Designing a minibinder for a nuclear transport factor 2 family protein

The target is a nuclear transport factor 2 family protein from Flavihumibacter, or possibly one domain of it.

Target sequence: MHSNKEIIQRLYQFFKQKEFDQLRLLLKEDIRWEQMKGFPNGGIHTGREQVISLVLAGFDTNWEGWKAVVEEFIEAGDSVLVTGYYEGTYRKTGKYMKADFLHHYQLADAQVAAFKQYTDTFEIYAATQPG

Starting binder, 90 residues: SIKERNMLKFVEELKEKYEKRKNTKVELKKISPKTLQLLITFIDDEEEARKIYLEVKELLEKQKDIRFYINLAELEEDKYRVAAFTFVKD

Co-folded model of the target and the binder:
């Protein structure tokens, strides 16, 4: 049996390897996935297919070198918290940014039932602004 | 444990400190005995928002038994949130 922490570690491995068919199996069909207000795709996205196609892909369009760098996985009851940072250079302004994140996963039945992103949306927004 | 109680007591003191501020809402959630979430949501300008972020960060840095993650987000014009997650050191 895999711990909740191990499940989330596998989720990040599948994402890095672009194994989305495997990643899908870790998500509940009706998952609630919240990107922080102020983030480019901010808001609540419901359903694992919406999460796979809309939320987890597509950052390369506006950002050069976009990546989510994971630093630590912390298991807390039915939750897993993941710390790390985003980085990238906004193509239109040429501005580099580094924005810390915390991802909060809530699991049930060995699948992700809910996700919420916390990040420095102010730092990200500033990189998109001229001057 | 004693570390868990000390962390909760300290984070509760932070909550009490900031909920006294004008136009400020503070929410404290116990994610687990070892992990707390403190959300400070307020209306103010960017300069003041950064001051609040740095002040909370400095107060948390002084606590030797607590690890933390902290961020500052602009939710909408002149509305900010400092999110602090605290973790008991093993």
């Amino acid at each position: 049996m895999h711990s909740n922490k191990e499940i989330i570690q596998r989720l990040y491995q599948f994402f890095k390897q672009k194994e989305f068919d495997q990643l899908r199996l870790l998500l509940k069909e009706d998952i609630r996935w919240e990107q922080m207000k102020g983030f480019p795709n901010g808001g609540i996205h419901t359903g694992r297919e919406q999460v796979i196609s809309l939320v987890l892909a597509g950052f390369d369009t506006n950002w050069e070198g976009w990546k989510a760098v994971v630093e630590e996985f912390i298991e807390a009851g039915d939750s897993v918290l993941v710390t790390g940072y985003y980085e990238g250079t906004y193509r239109k302004t040429g501005k580099y940014m580094k924005a810390d994140f915390l991802h909060h996963y809530q699991l049930a039945d060995a699948q992700v039932a809910a996700f919420k992103q916390y990040t420095d949306t102010f730092e990200i927004y500033a990189a998109t602004q001229p001057g | 444990s004693i570390k868990e109680r000390n962390m909760l007591k300290f984070v509760e003191e932070l909550k009490e400190k900031y909920e006294k501020r004008k136009n400020t809402k503070v929410e404290l959630k116990k994610i687990s005995p070892k992990t707390l979430q403190l959300l400070i949501t307020f209306i103010d300008d960017e300069e003041e928002a950064r001051k609040i972020y740095l002040e909370v960060k400095e107060l948390l840095e002084k606590q030797k038994d607590i690890r933390f993650y902290i961020n500052l987000a602009e939710l909408e014009e002149d509305k900010y949130r400092v999110a602090a997650f605290t973790f008991v050191k093993d």

The target's site spans strands (including I74, L81, L102 and Y118), loops (M36 to G38, T119, D120) and a helix (T121, F122, Y125). All structures and binding changes here are computed predictions, unconfirmed by experiment. Edited residues always belong to the binder, and each mutant is made from and compared with the running best, initially the starting design.

What do Q37V, E74F and R81E do? Q37 hydrogen-bonds to target Y118, E74 on strand 3 grazes target K37, T121 and F122, and R81 on strand 4 sits near the like charge of target K116.

Result: Predicted affinity increases, and this mutant becomes the running best. V37 has no steady contact, but F74 packs against target F122 and makes a backbone hydrogen bond to T121. Added nonpolar contact and relief of charge repulsion may both contribute.

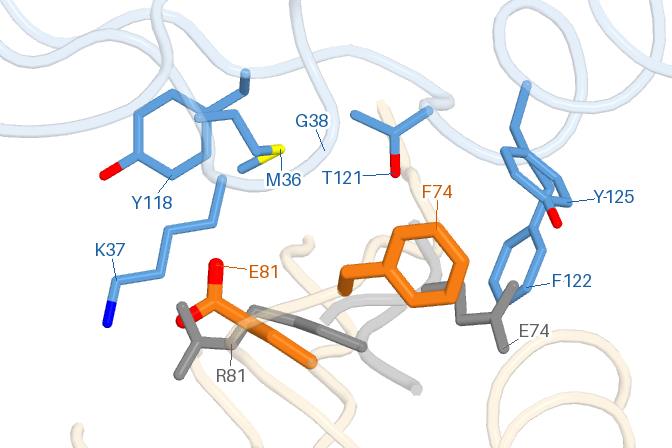
E74F and R81E near target M36, K37, Y118, T121 and F122, with old side chains gray, new ones orange and target residues blue. The close-ups each come from a single predicted structure, whose polar contacts are dashed; some don't hold up in repeat predictions, and the text doesn't count them.

How do F74L and Y80L fare? Both original rings rest against target F122.

Result: Predicted affinity is about the same, so the running best stays. Both leucines still reach F122, and L74 keeps the backbone bond, suggesting that this patch needs nonpolar contact more than aromatic rings.

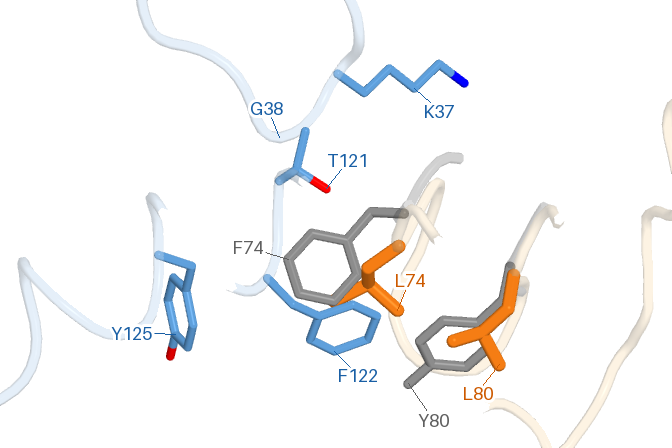
F74L and Y80L near target T121, F122 and Y125.

What about A73V with F85V? A73 on strand 3 touches target M36, while F85 on strand 4 covers target L81, L102 and Y118.

Result: The mutant is expected to be a much weaker binder. V73 still meets M36, but V85 reaches only L102, and binder Y69 loses hydrogen bonds to the target backbone. Valine may be too short at 85, too bulky at 73, or both.

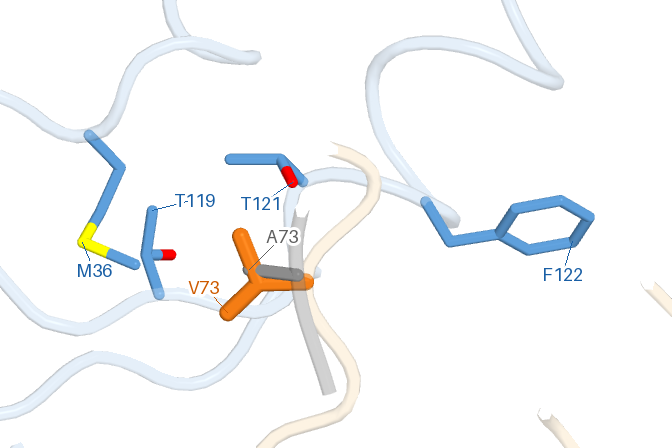
A73V near target M36, T119, T121 and F122.

Do R67N and Y69H alter binding? On strand 3, R67 forms a salt bridge with target E72, and Y69 lies on target D100, F101, L102 and Y118, bonding to the backbone of D100 and Y118.

Result: Little change is predicted, and neither edit is kept. The salt bridge goes, but H69 retains much of the packing and bonds to the backbone of target F101. Another polar ring can apparently serve here.

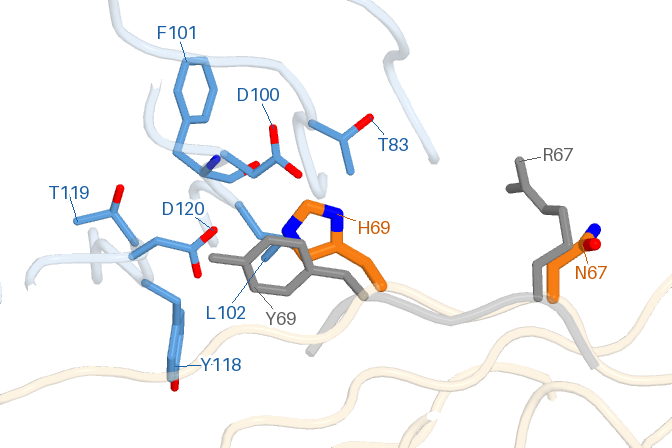
Y69H and R67N near target T83, D100, F101, L102 and Y118.

What follows from R50K, E81Q and V82I? R50 on helix 2 brushes target F122, E81 skims target M36, K116 and Y118, and V82 has no steady contact.

Result: Predicted affinity holds level, leaving the running best in place. K50 and I82 make no lasting contact, and Q81 stays peripheral. A negative charge at 81 seems unnecessary.

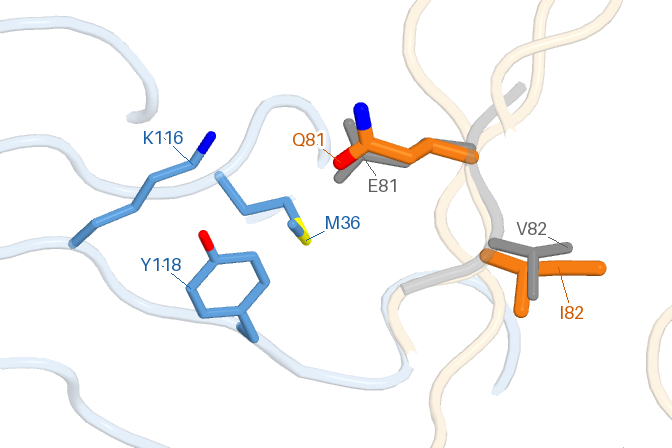
E81Q and V82I near target M36, K116 and Y118.

How does R50Q with R67G compare? R50 lightly touches target F122, and R67 pairs with target E72.

Result: These edits are expected to hurt. Q50 packs against F122, while G67 loses the salt bridge. Since the R67N mutant tolerated that loss, glycine's flexibility in a strand may be the cost, though Q50 cannot be excluded.

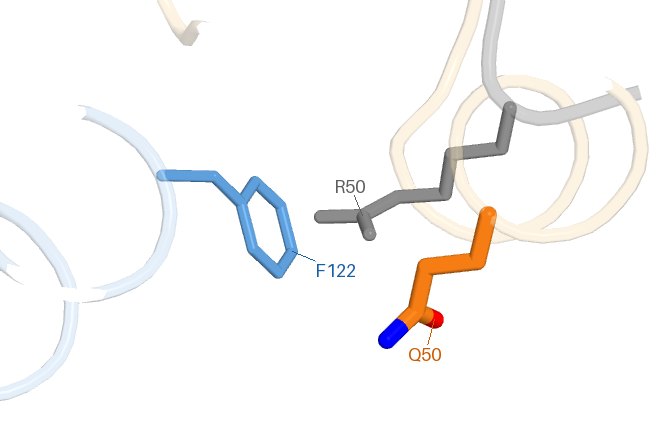
R50Q beside target F122.

What happens with S32F and E81Y? S32 on strand 1 sits against target A76, and E81 lies at the edge of target M36, K116 and Y118.

Result: Predicted affinity decreases sharply. The binder cannot be placed reliably, so its contacts are unknown. One or both rings may be too large for the space.

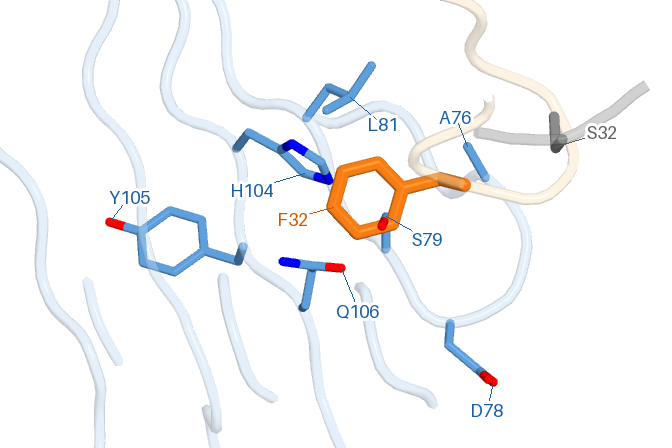
S32F near target A76, S79, L81 and H104, with the mutant laid onto the earlier design's pose.

And S32A, A73G and E81R? S32 touches target A76, A73 touches target M36, and E81 is loosely beside target K116 and Y118.

Result: No appreciable change is expected, and the running best stands. A32 keeps its contact, G73 only grazes the target, and R81 packs against Y118. Small residues seem acceptable at 32 and 73, and arginine's return suggests that R81E was not the main source of the earlier gain.

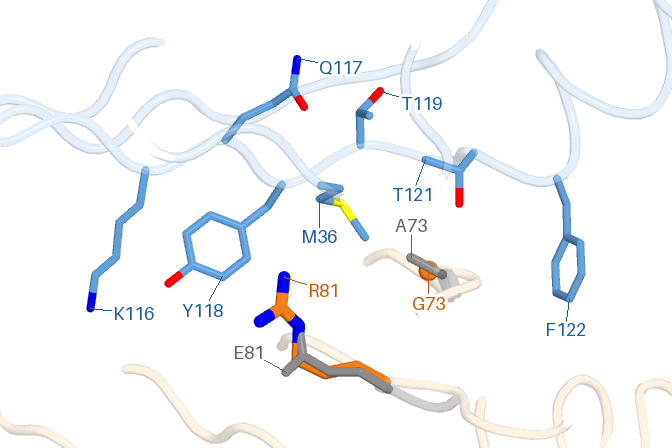
A73G and E81R near target M36, K116, Y118 and T121.

What is the effect of N71H and E76K? On strand 3, N71 hydrogen-bonds to the backbone of target T119, and E76 forms a salt bridge with target K37.

Result: A weaker binder is expected. Both interactions vanish. H71 spreads across target D100 to L102 and Y118 to D120, while binder Y69 loses its hold on D100 and F101, so the new ring probably crowds its neighbor.

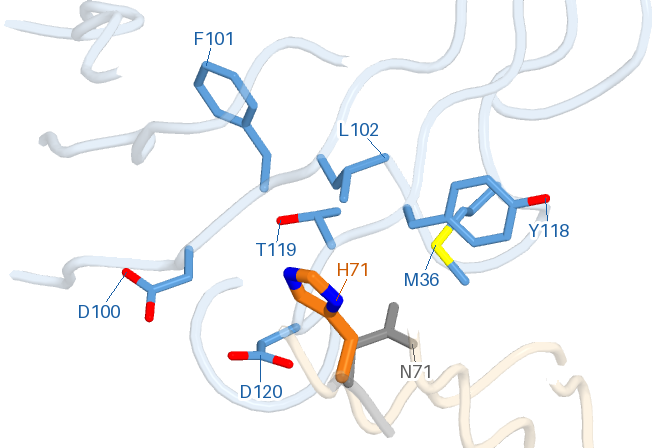
N71H near target D100, F101, L102, Y118 and T119.

How do N71T and F85L perform? N71 bonds to the target T119 backbone, and F85 lies across target L81, L102 and Y118.

Result: The pair is expected to hurt badly. T71 lacks the hydrogen bond, L85 misses Y118, and binder Y69 loses its bonds to target D100 and Y118. The shorter side chains may unsettle this whole cluster.

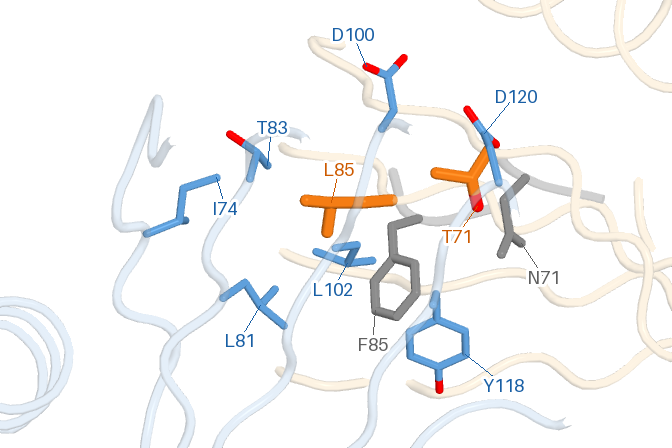
N71T and F85L near target L81, D100, L102 and Y118.

What do Y69F, L72I and F87N bring? Y69 bonds to the target backbone at D100 and Y118, L72 contacts target F122, and F87 on strand 4 covers target I74 and L81.

Result: Predicted affinity decreases. I72 still meets F122, but F69 packs without hydrogen bonds and N87 hardly reaches I74. Losing the hydroxyl at 69 or the nonpolar cover at 87 could each be responsible.

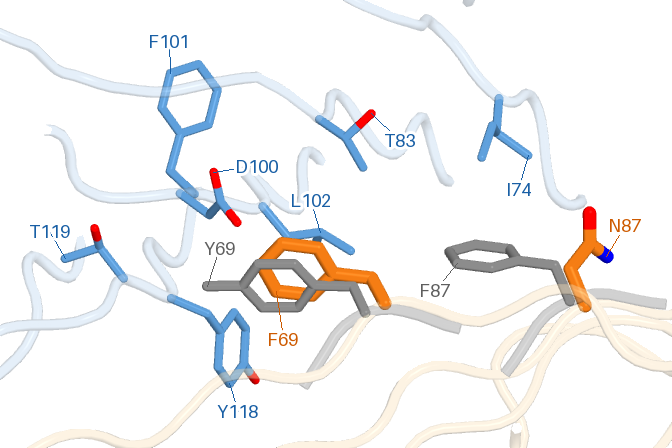
Y69F and F87N near target I74, D100, F101, L102 and Y118.

What comes of I52V and Y53H? Both positions are on helix 2, and neither original residue steadily contacts the target.

Result: These edits are expected to help, and the mutant becomes the running best. Neither new residue makes steady contact, although binder L72 gains a backbone bond to target D120 and binder F74 now packs against target T121. The effect may be indirect, as contacts at the edited positions do not explain it.

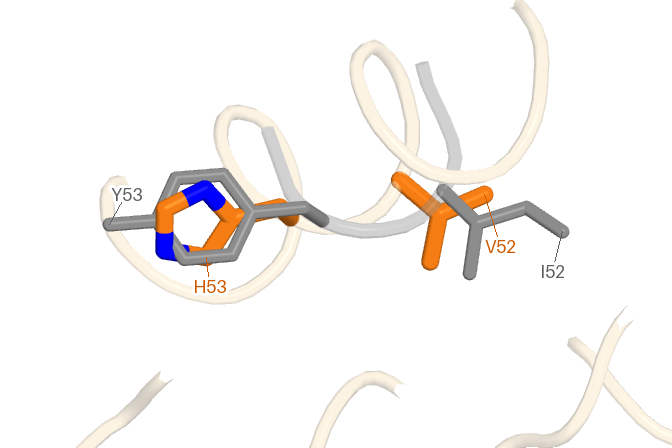
Y53H and I52V, with no target residue close enough to be drawn.

How does the mutant with Y69I, N71T and E76D behave? Y69 now bonds to the target backbone at D100, Y118 and T119, N71 also bonds to T119, and E76 only brushes target K37.

Result: It is expected to be a weaker binder. I69 touches only target T83, and T71 packs without a hydrogen bond. D76 forms a salt bridge with K37, which apparently cannot offset the lost backbone bonds.

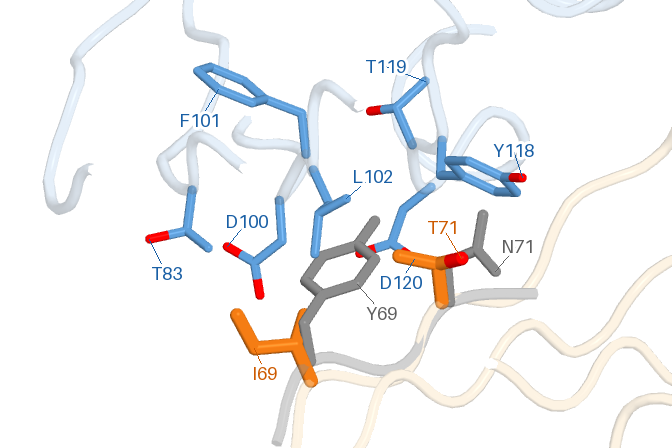
Y69I and N71T near target T83, D100, Y118, T119 and D120.

What about A73D, L75Y and E81R? A73 fits against target M36 and T121, L75 skims target M36 and K37, and E81 grazes target K116 and Y118.

Result: Predicted affinity goes down. D73 hydrogen-bonds to T121, Y75 stays marginal, and R81 nears the like charge of K116. Binder F74 slips off target T121 and Y125, perhaps displaced by the larger residue at 73.

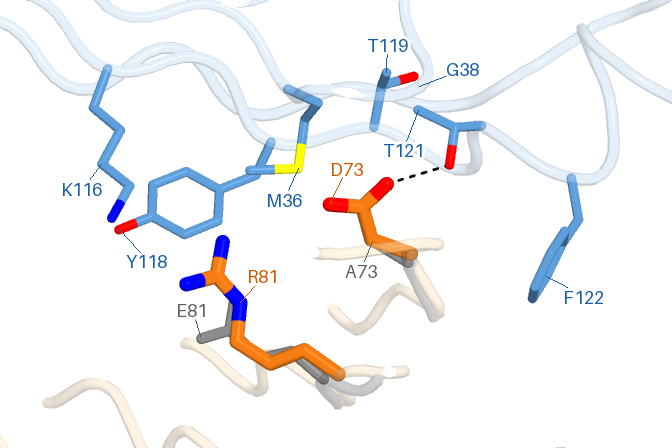
A73D and E81R near target M36, K116, Y118 and T121.

Do A73Q and E81V make a difference? A73 rests on target M36 and T121, while E81 lightly touches target K116 and Y118.

Result: A much weaker binder is expected. Q73 keeps only M36, V81 has no steady contact, and binder F74 again loses target T121 and Y125. Crowding at 73 would fit, though valine at 81 may share the cost.

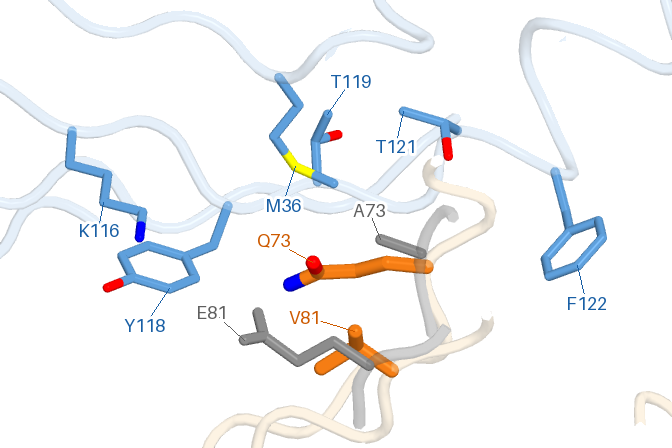
A73Q and E81V near target M36, K116, Y118 and T121.

What happens with T35Y, I70Y and E76D? T35 on strand 2 contacts target A76, I70 grazes target D120, and E76 grazes target K37.

Result: Predicted affinity decreases steeply. Y70 stays marginal and D76 pairs with K37. Y35 reaches target I74, A76 and L81, but binder S32, Y69 and F74 each lose packing, so its bulk may shift the binder.

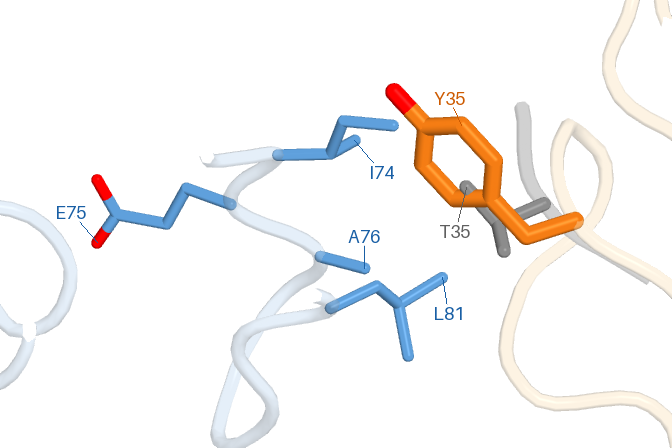
T35Y near target I74, A76 and L81.

How do I70L, A73N and E81I fare? I70 brushes target D120, A73 sits on target M36 and T121, and E81 skims target K116 and Y118.

Result: Together they are expected to hurt severely. No dependable binding arrangement emerges, so contacts offer no explanation. A larger residue at 73 and a nonpolar one at 81 have both accompanied earlier losses.

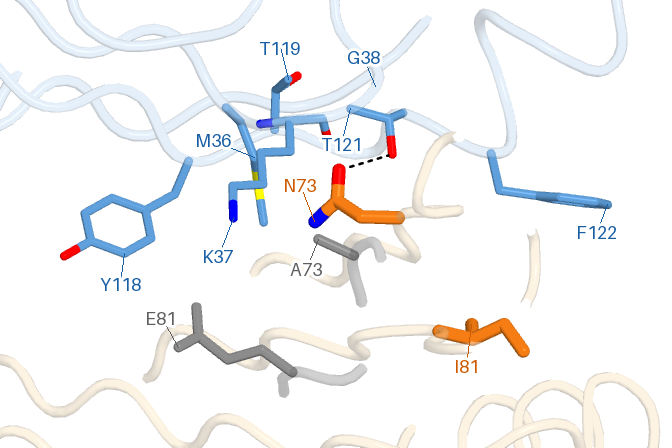
A73N and E81I near target M36, Y118, T119 and T121.

The overall best carries Q37V, E74F and R81E together with I52V and Y53H. It is expected to be a much stronger binder than the start, and its interface is modelled with confidence.

Final sequence: SIKERNMLKFVEELKEKYEKRKNTKVELKKISPKTLVLLITFIDDEEEARKVHLEVKELLEKQKDIRFYINLAFLEEDKYEVAAFTFVKD

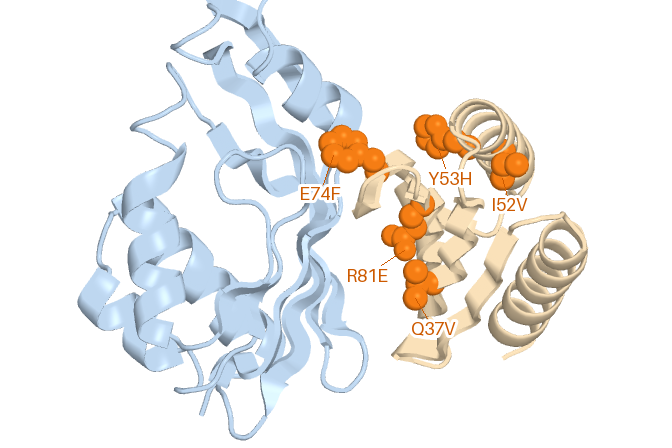
The final complex, with the target pale blue, the binder pale orange and side chains that differ from the start as orange spheres.

The predictions favor a binder whose strands 3 and 4 carry the interface, although edits always came in groups and individual roles are inferred. They favor a polar ring at binder position 69 and asparagine at 71, bonding to the target backbone around D100 and T119. Nonpolar side chains at binder 72, 74 and 80 suit target F122, with backbone bonds from 72 and 74 to target D120 and T121. Phenylalanines at binder 85 and 87 suit the surface formed by target I74, L81, L102 and Y118.

The predictions also favor keeping binder 32, 35 and 73 small, and 81 polar, with its charge apparently secondary. They argue against glycine at binder 67, smaller residues at 85, and trading backbone hydrogen bonds for extra packing or a peripheral salt bridge.